Shaping a minibinder against the lipoprotein Pal

The surface that this binder covers on Pal, the bacterial peptidoglycan-associated lipoprotein, consists of one face of a helix, a neighbouring strand and the loop that follows it. It mixes nonpolar side chains with charged ones, mostly acidic, and the strand offers backbone groups for hydrogen bonding. All structures and outcomes here are computed rather than measured, so each statement about binding is a prediction drawn from a modelled interface.

Target sequence: MGTVYFPFNASDLTEEARATLAQNADYLARRPDTKVQIEGHCDNRGSTEYNLALGERRALSVKAYLVKLGVAPDRMEVISYGEERPADPDQSEEAFARNRRAEFKPLSP

Starting binder, 65 residues: RSELYRRYSPSRRGRRLLEFVRAMMILEGGVDPADAEDLDFDSPEARAAFARLAPRYERIRALRQ

Co-folded model of the target and the binder:
Amino acid sequence: MGTVYFPFNASDLTEEARATLAQNADYLARRPDTKVQIEGHCDNRGSTEYNLALGERRALSVKAYLVKLGVAPDRMEVISYGEERPADPDQSEEAFARNRRAEFKPLSP
Amino acid sequence: RSELYRRYSPSRRGRRLLEFVRAMMILEGGVDPADAEDLDFDSPEARAAFARLAPRYERIRALRQ
């Protein structure tokens, strides 16, 4: 399942994010027993609490879109890590862009 | 003079909860960041946001274990 990315300080889904989520919804439709955690992540600009909230909003936007595409809500759990789990800890714009993301992790039965 | 602020601001955990709720209100589009410093958790909107979000904040912390 593909990772979705966000512009700075945004939780709205881009066209690219929607295309990735359509692929993820298809994956989940073919695997009806799979449950997933949707992890919201931020770069480290802003306060820790603000980024915790932004990560939550990002993950909720992703879940809402997958529900619209037919994925049952009880198959998806949302978590925010805010800025605490960077994909790339560098302080470059390229690293920030990689960190502004929502990831999918399988949940243990 | 907010009652929720007075109740929660003395502790670090309470301040973090208040900050999370404030951030969510800003991000949902209801509060200008400049106005968020003058926290008013006594309004019906702010009390409803706090009631909805406080359990969620605790859930997020628990899941990150």

Binder helix 2 lies along the target helix, covering E49, Y50, L52, A53, L54, E56 and R57. Binder helix 3 also meets target L52 and E56, then extends over the target's strand around I79 and its loop residues Y81 and E84. Each variant is made from the best design so far and compared with it. Replacements always refer to the binder.

1. R56V replaces a helix 3 arginine that packs against target E56, forms a salt bridge with it and hydrogen bonds to the backbone of target V78. The modelled interaction is essentially unchanged, and the starting design stays. Valine only grazes target E56, but binder R59 takes up a salt bridge to that residue, which may offset the loss.

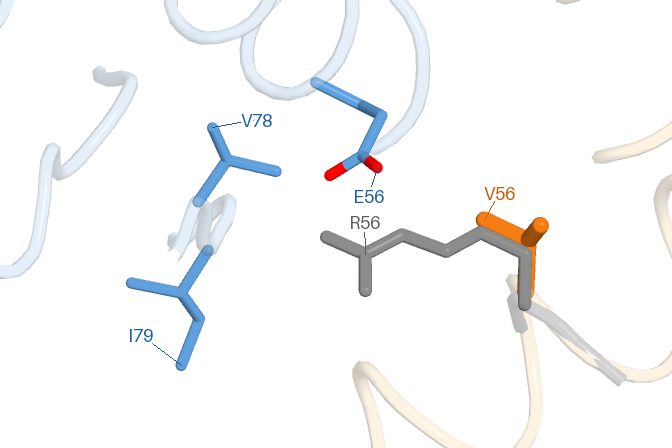
R56V beside target E56, V78 and I79, with the old side chain in gray, the new one in orange and target residues in blue. These views use one predicted model apiece and draw its polar contacts as dashes; only those that persist from model to model count as bonds in the text.

2. L27V shortens a helix 2 leucine that nestles among target Y50, A53, L54 and R57. The modelled interface deteriorates sharply. No reliable binding pose emerges, so the new contacts are unknown. Valine probably cannot reach as far into this patch, and its branching near the backbone is less suited to a helix.

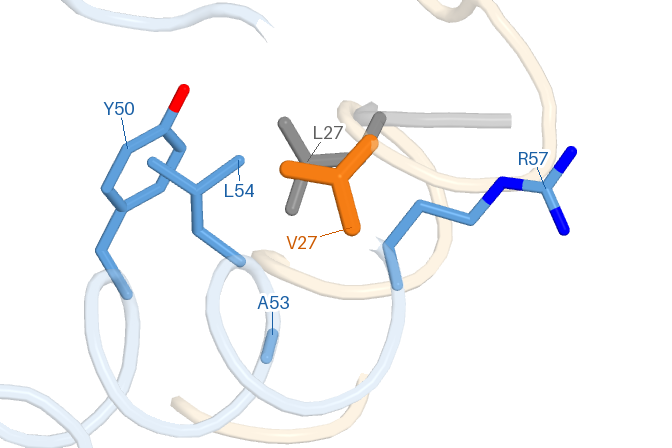
L27V with target Y50, A53, L54 and R57.

3. L27W, R56N and R64N alter that same leucine, the arginine paired with target E56, and an arginine that rests on target I79 and Y81 while pairing with target E84. The variant scores far below the starting design and cannot be placed with confidence. Tryptophan may be too bulky and the asparagines too short, but their effects cannot be separated.

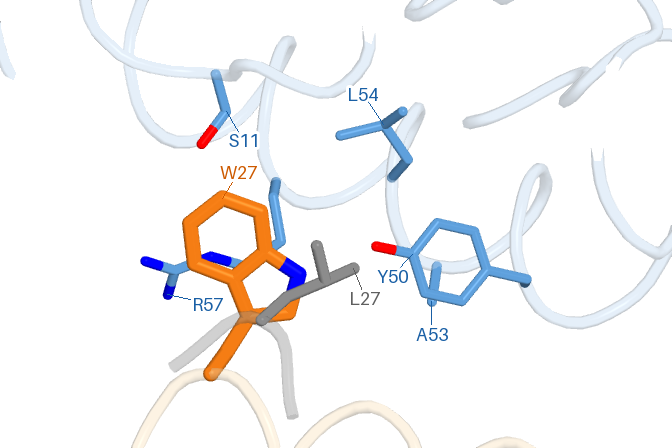
L27W overlaid on the earlier pose, near target Y50, A53, L54 and R57.

4. R56K puts another positive residue in place of the arginine that engages target E56 and the backbone of target V78. This is predicted to impair binding. Lysine keeps the packing and the salt bridge but loses the backbone hydrogen bond. Valine loses that bond too, without penalty, so the difference may be that binder R59 gains no compensating contact here.

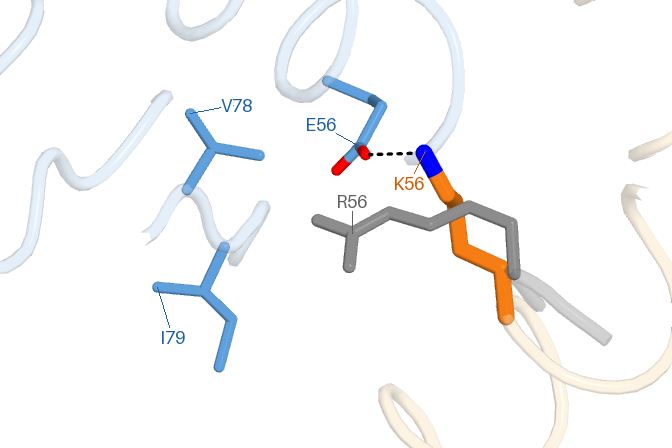
R56K with target E56, V78 and I79.

5. R64H exchanges the helix 3 arginine that lies against target I79 and Y81 and forms a salt bridge with target E84. The modelled interaction gets stronger, and this becomes the best design so far. Histidine retains the packing and hydrogen bonds to the backbone of target S80. A compact ring bonded to the strand seems to outweigh both the lost salt bridge and the lost packing of binder R56 against target E56.

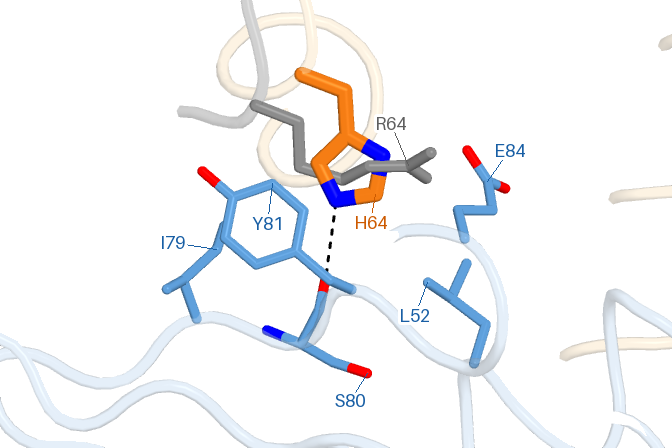
R64H among target I79, S80, Y81 and E84.

6. P10R and R61E change loop and helix 3 residues with no lasting target contact, while H64R returns the histidine at target I79, S80 and Y81 to arginine. Together they are expected to hurt considerably. Binder R64 meets target L52, Y81 and E84 but lacks the bond to target S80, and binder I60 leaves target I79. Binder R10 makes no stable contact, and E61 only brushes target L52. Undoing the previous gain plausibly contributes, as may the added negative charge near an acidic surface.

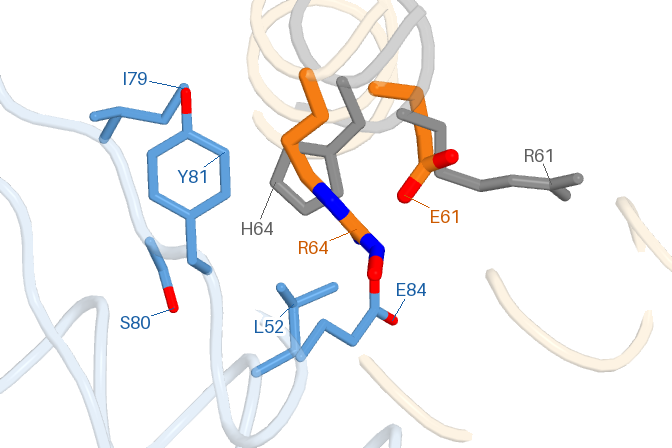
H64R and R61E with target L52, I79, S80, Y81 and E84.

7. I60Y places an aromatic ring where a helix 3 isoleucine contacts target L52 and I79. The variant scores below the best design so far. Tyrosine keeps those contacts and adds hydrogen bonds to target E56 and the backbone of target S80. Elsewhere, however, binder L27 loses target Y50, and binder E19 approaches the like charge of target E49. The larger ring may gain its local contacts by unsettling helix 2.

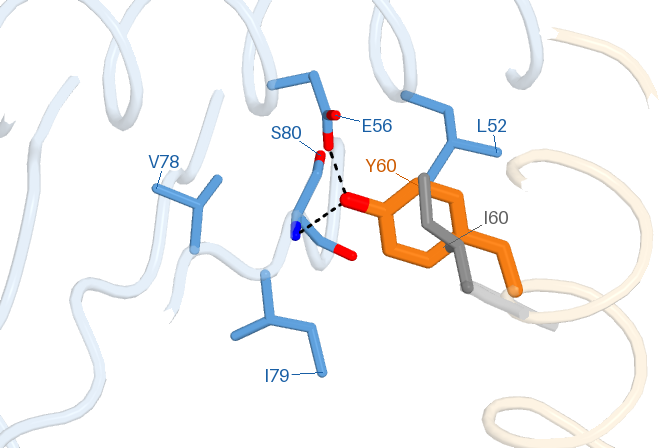
I60Y with target L52, E56, V78, I79 and S80.

8. E19K, M24E and L27P all fall in helix 2, where the glutamate touches target E49, the methionine covers target A53 and R57, and the leucine fills the patch beside them. The modelled interaction gets much weaker, with no dependable pose. Proline probably disrupts the helix, and a charge over target A53 could also be costly, though neither is tested alone.

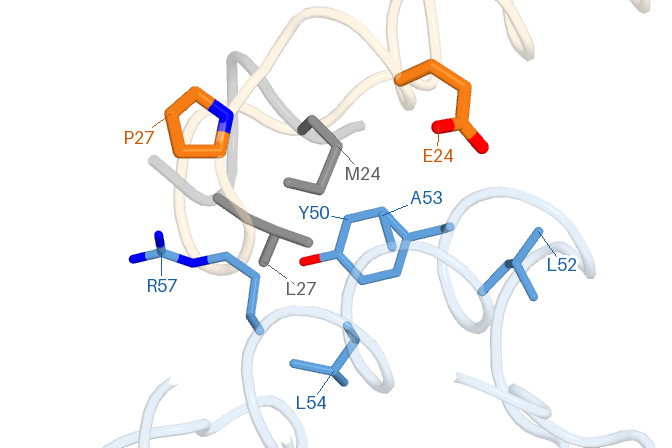
L27P and M24E overlaid on the earlier pose, near target Y50, L52, A53, L54 and R57.

9. Y5E and G30L change helix 1 and loop residues without steady target contacts, and R56V removes the arginine bonded to target E56 and V78. The modelled interface improves, and all three replacements are carried forward alongside H64. Valine now packs against target E56, binder R59 hydrogen bonds to the backbone of target V78, and the backbone of binder L27 bonds to target R57, from which binder E28 withdraws. Binder E5 and L30 still make no steady contact and might act through the binder's own shape. Since R56V alone is neutral in the starting design, no single replacement can take the credit.

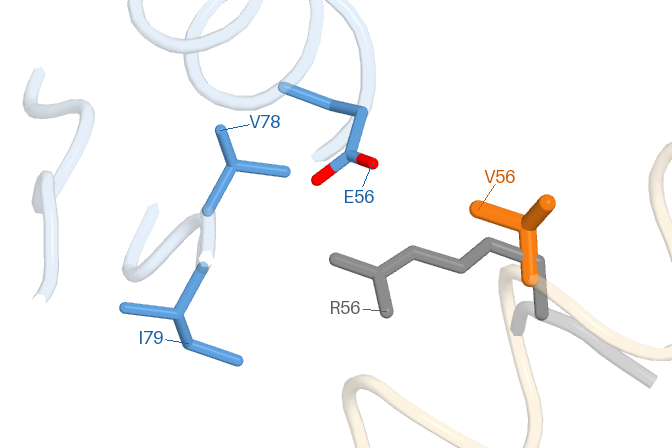
R56V with target E56, V78 and I79.

10. L27Y, E28N and H64Y replace the leucine on the target helix, a glutamate that skims target R57, and the histidine bonded to target S80. The combination is predicted to impair binding severely, and its position on Pal is uncertain. Either tyrosine might crowd a site that suits a smaller residue.

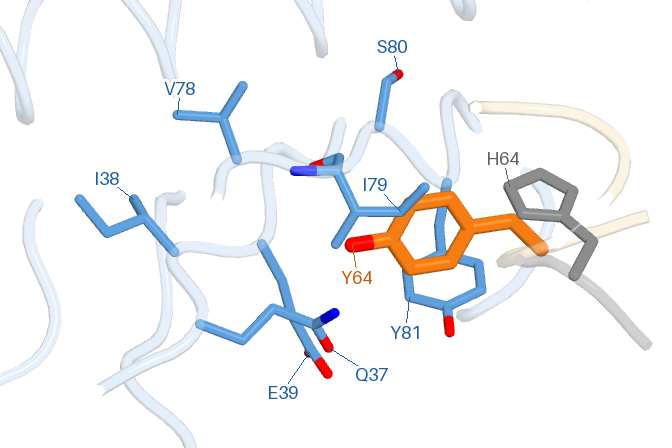
H64Y overlaid on the earlier pose, near target residues including I79, S80 and Y81.

11. Y57F removes the hydroxyl from a helix 3 tyrosine that leans on target L52. The variant scores about level with the best design so far and is not kept. Phenylalanine makes the same contact, suggesting that the ring does the work. Binder R59 gains a salt bridge to target E77, while binder R61 loses the one it has formed with target E84.

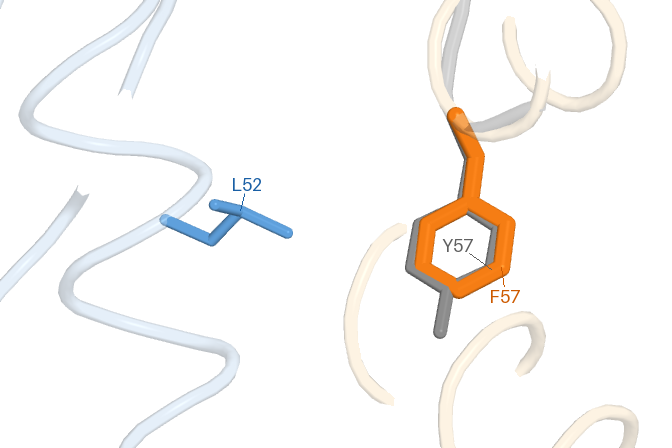
Y57F beside target L52.

12. A23M, L27K and Y57K change the alanine against target Y50, the leucine next to it on the target helix, and the tyrosine on target L52. The modelled interface deteriorates greatly, leaving no trustworthy pose. Both lysines bring charge to largely nonpolar contacts, a likely cost, and methionine may need more room than alanine leaves.

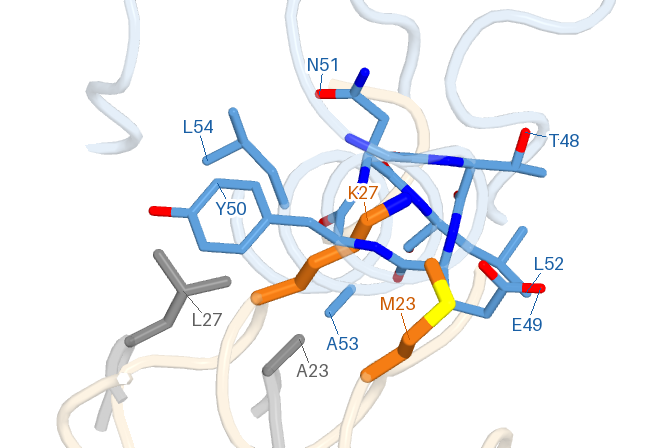
L27K and A23M overlaid on the earlier pose, along target S47 to L54.

13. E19D and E28D shorten the glutamates touching target E49 and, lightly, target R57, while Y57K replaces the ring on target L52. This set is expected to hurt badly. No convincing pose is found, even with binder L27 intact, so contacts cannot explain the result. Y57K is shared with the previous variant, which makes it a suspect without isolating it.

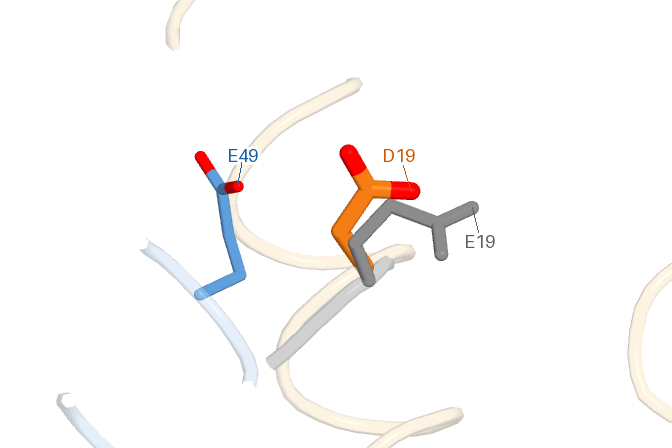
E19D beside target E49.

14. R16D, F20M and L27D replace the arginine paired with target E49, the phenylalanine over target L52 and A53, and the leucine reaching target Y50 through R57. The modelled interaction becomes far weaker, and the binder has no reliable placement. Aspartate at binder position 16 could repel target E49, and at position 27 it would probably bury a charge.

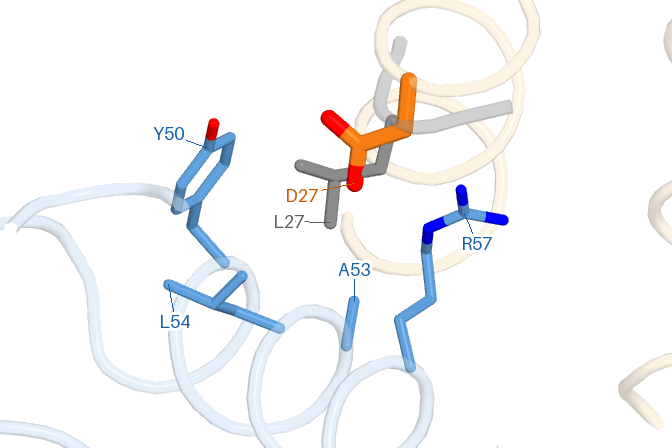
L27D overlaid on the earlier pose, near target Y50, A53, L54 and R57.

15. I60P substitutes proline for the isoleucine that now packs against target L52 and E56. The modelled interface deteriorates. The pose shifts, proline makes only glancing contact with target I79, and binder L63 and H64 both leave that residue as binder R61 moves onto it. Proline lacks a backbone amide hydrogen and may distort the end of helix 3.

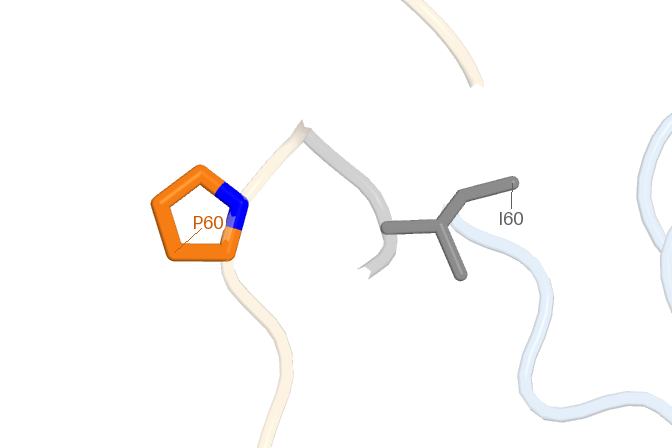
I60P, with the old binder overlaid on the new pose and no target residue near enough to draw.

16. F20Y, L63R and H64R change the ring on target L52 and A53, the leucine on target I79, and the histidine at target I79, S80 and Y81. The result scores far below the best design so far. Binder Y20 and R63 keep their predecessors' packing partners, but R64 trades the histidine's contacts for a salt bridge to target E84, which binder R61 loses. That trade is a likely contributor, in line with variant 5.

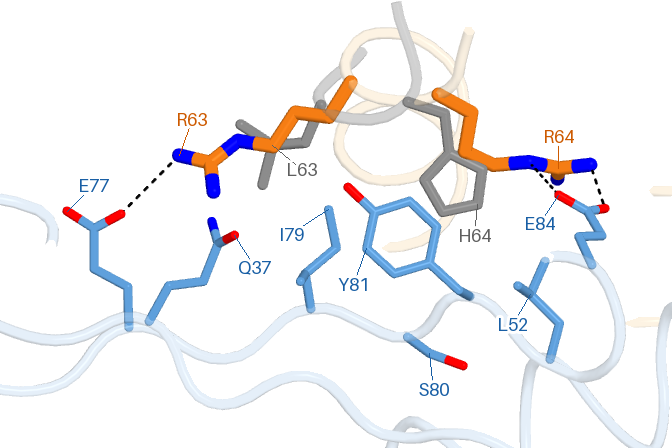
H64R and L63R with target residues including I79, S80, Y81 and E84.

17. V56I, R59F and I60Q replace the valine on target E56, the arginine bonded to the backbone of target V78, and the isoleucine on target L52 and E56. They are predicted to impair binding greatly. Binder I56 scarcely reaches target E56, F59 finds no steady partner, and Q60 turns to target S80, bonding to its backbone. The backbone bond from binder L27 to target R57 also disappears. The new polar contact apparently cannot repay these combined losses.

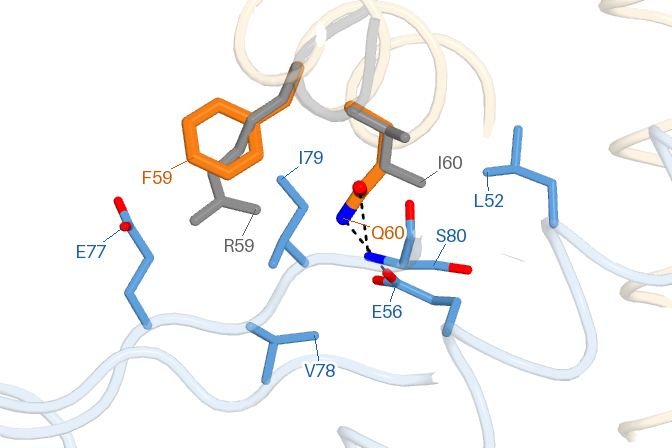
I60Q and R59F with target L52, E56 and E77 to S80.

18. E19I, E28P and I60L alter the glutamate against target E49, the glutamate grazing target R57, and the isoleucine on target L52 and E56. The modelled interaction weakens sharply, and no pose can be trusted. Proline in helix 2, directly after binder L27, is a plausible cause, although the other replacements may contribute.

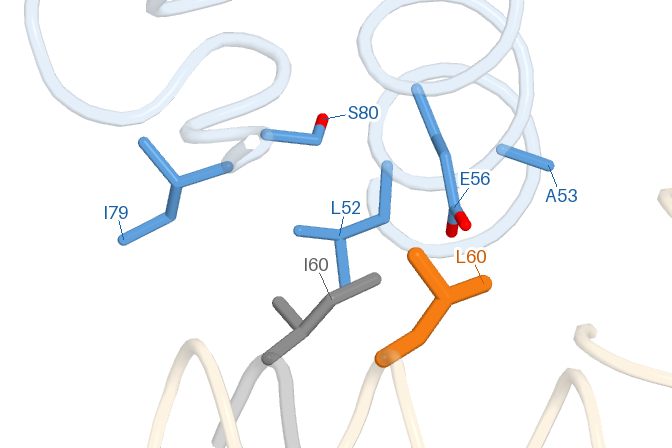
I60L with target L52, A53, E56, I79 and S80.

The best design overall is variant 9, which carries Y5E, G30L, R56V and R64H. It scores far above the starting design, and its interface is predicted with confidence.

Final binder: RSELERRYSPSRRGRRLLEFVRAMMILEGLVDPADAEDLDFDSPEARAAFARLAPVYERIRALHQ

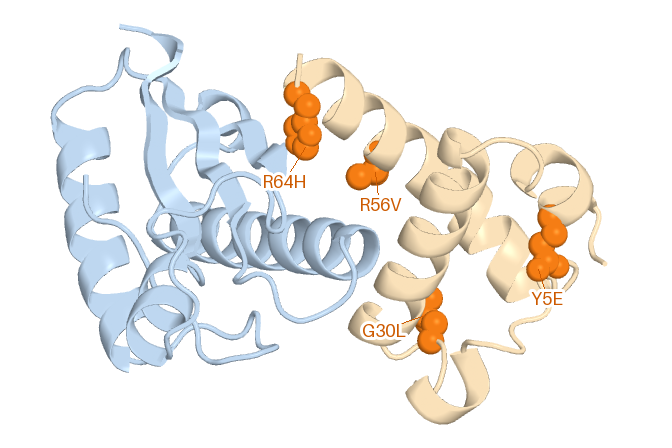
The final complex, with Pal in pale blue, the binder in pale orange and the side chains that differ from the start as orange spheres.

On Pal's helix, the predictions favor nonpolar side chains that fit closely. Binder L27 against target Y50, A53, L54 and R57 is the clearest case: every variant that changes it fares far worse, though only valine is tested alone. Binder F20, A23 and M24 extend this face, and R16 pairs with target E49. Against target L52, binder position 57 accepts either tyrosine or phenylalanine, while position 60 does better with isoleucine than with tyrosine or proline.

Along Pal's strand, the predictions favor packing combined with hydrogen bonds to the backbone. Binder L63 and H64 cover target I79, H64 bonds to target S80, and R59 bonds to target V78 in a design where valine suffices at binder position 56. They disfavor arginine in place of H64, proline within the contacting helices and, on the evidence of combined replacements, new charges at nonpolar contacts. An added hydrogen bond or salt bridge is not expected to help if it comes at the expense of this packing.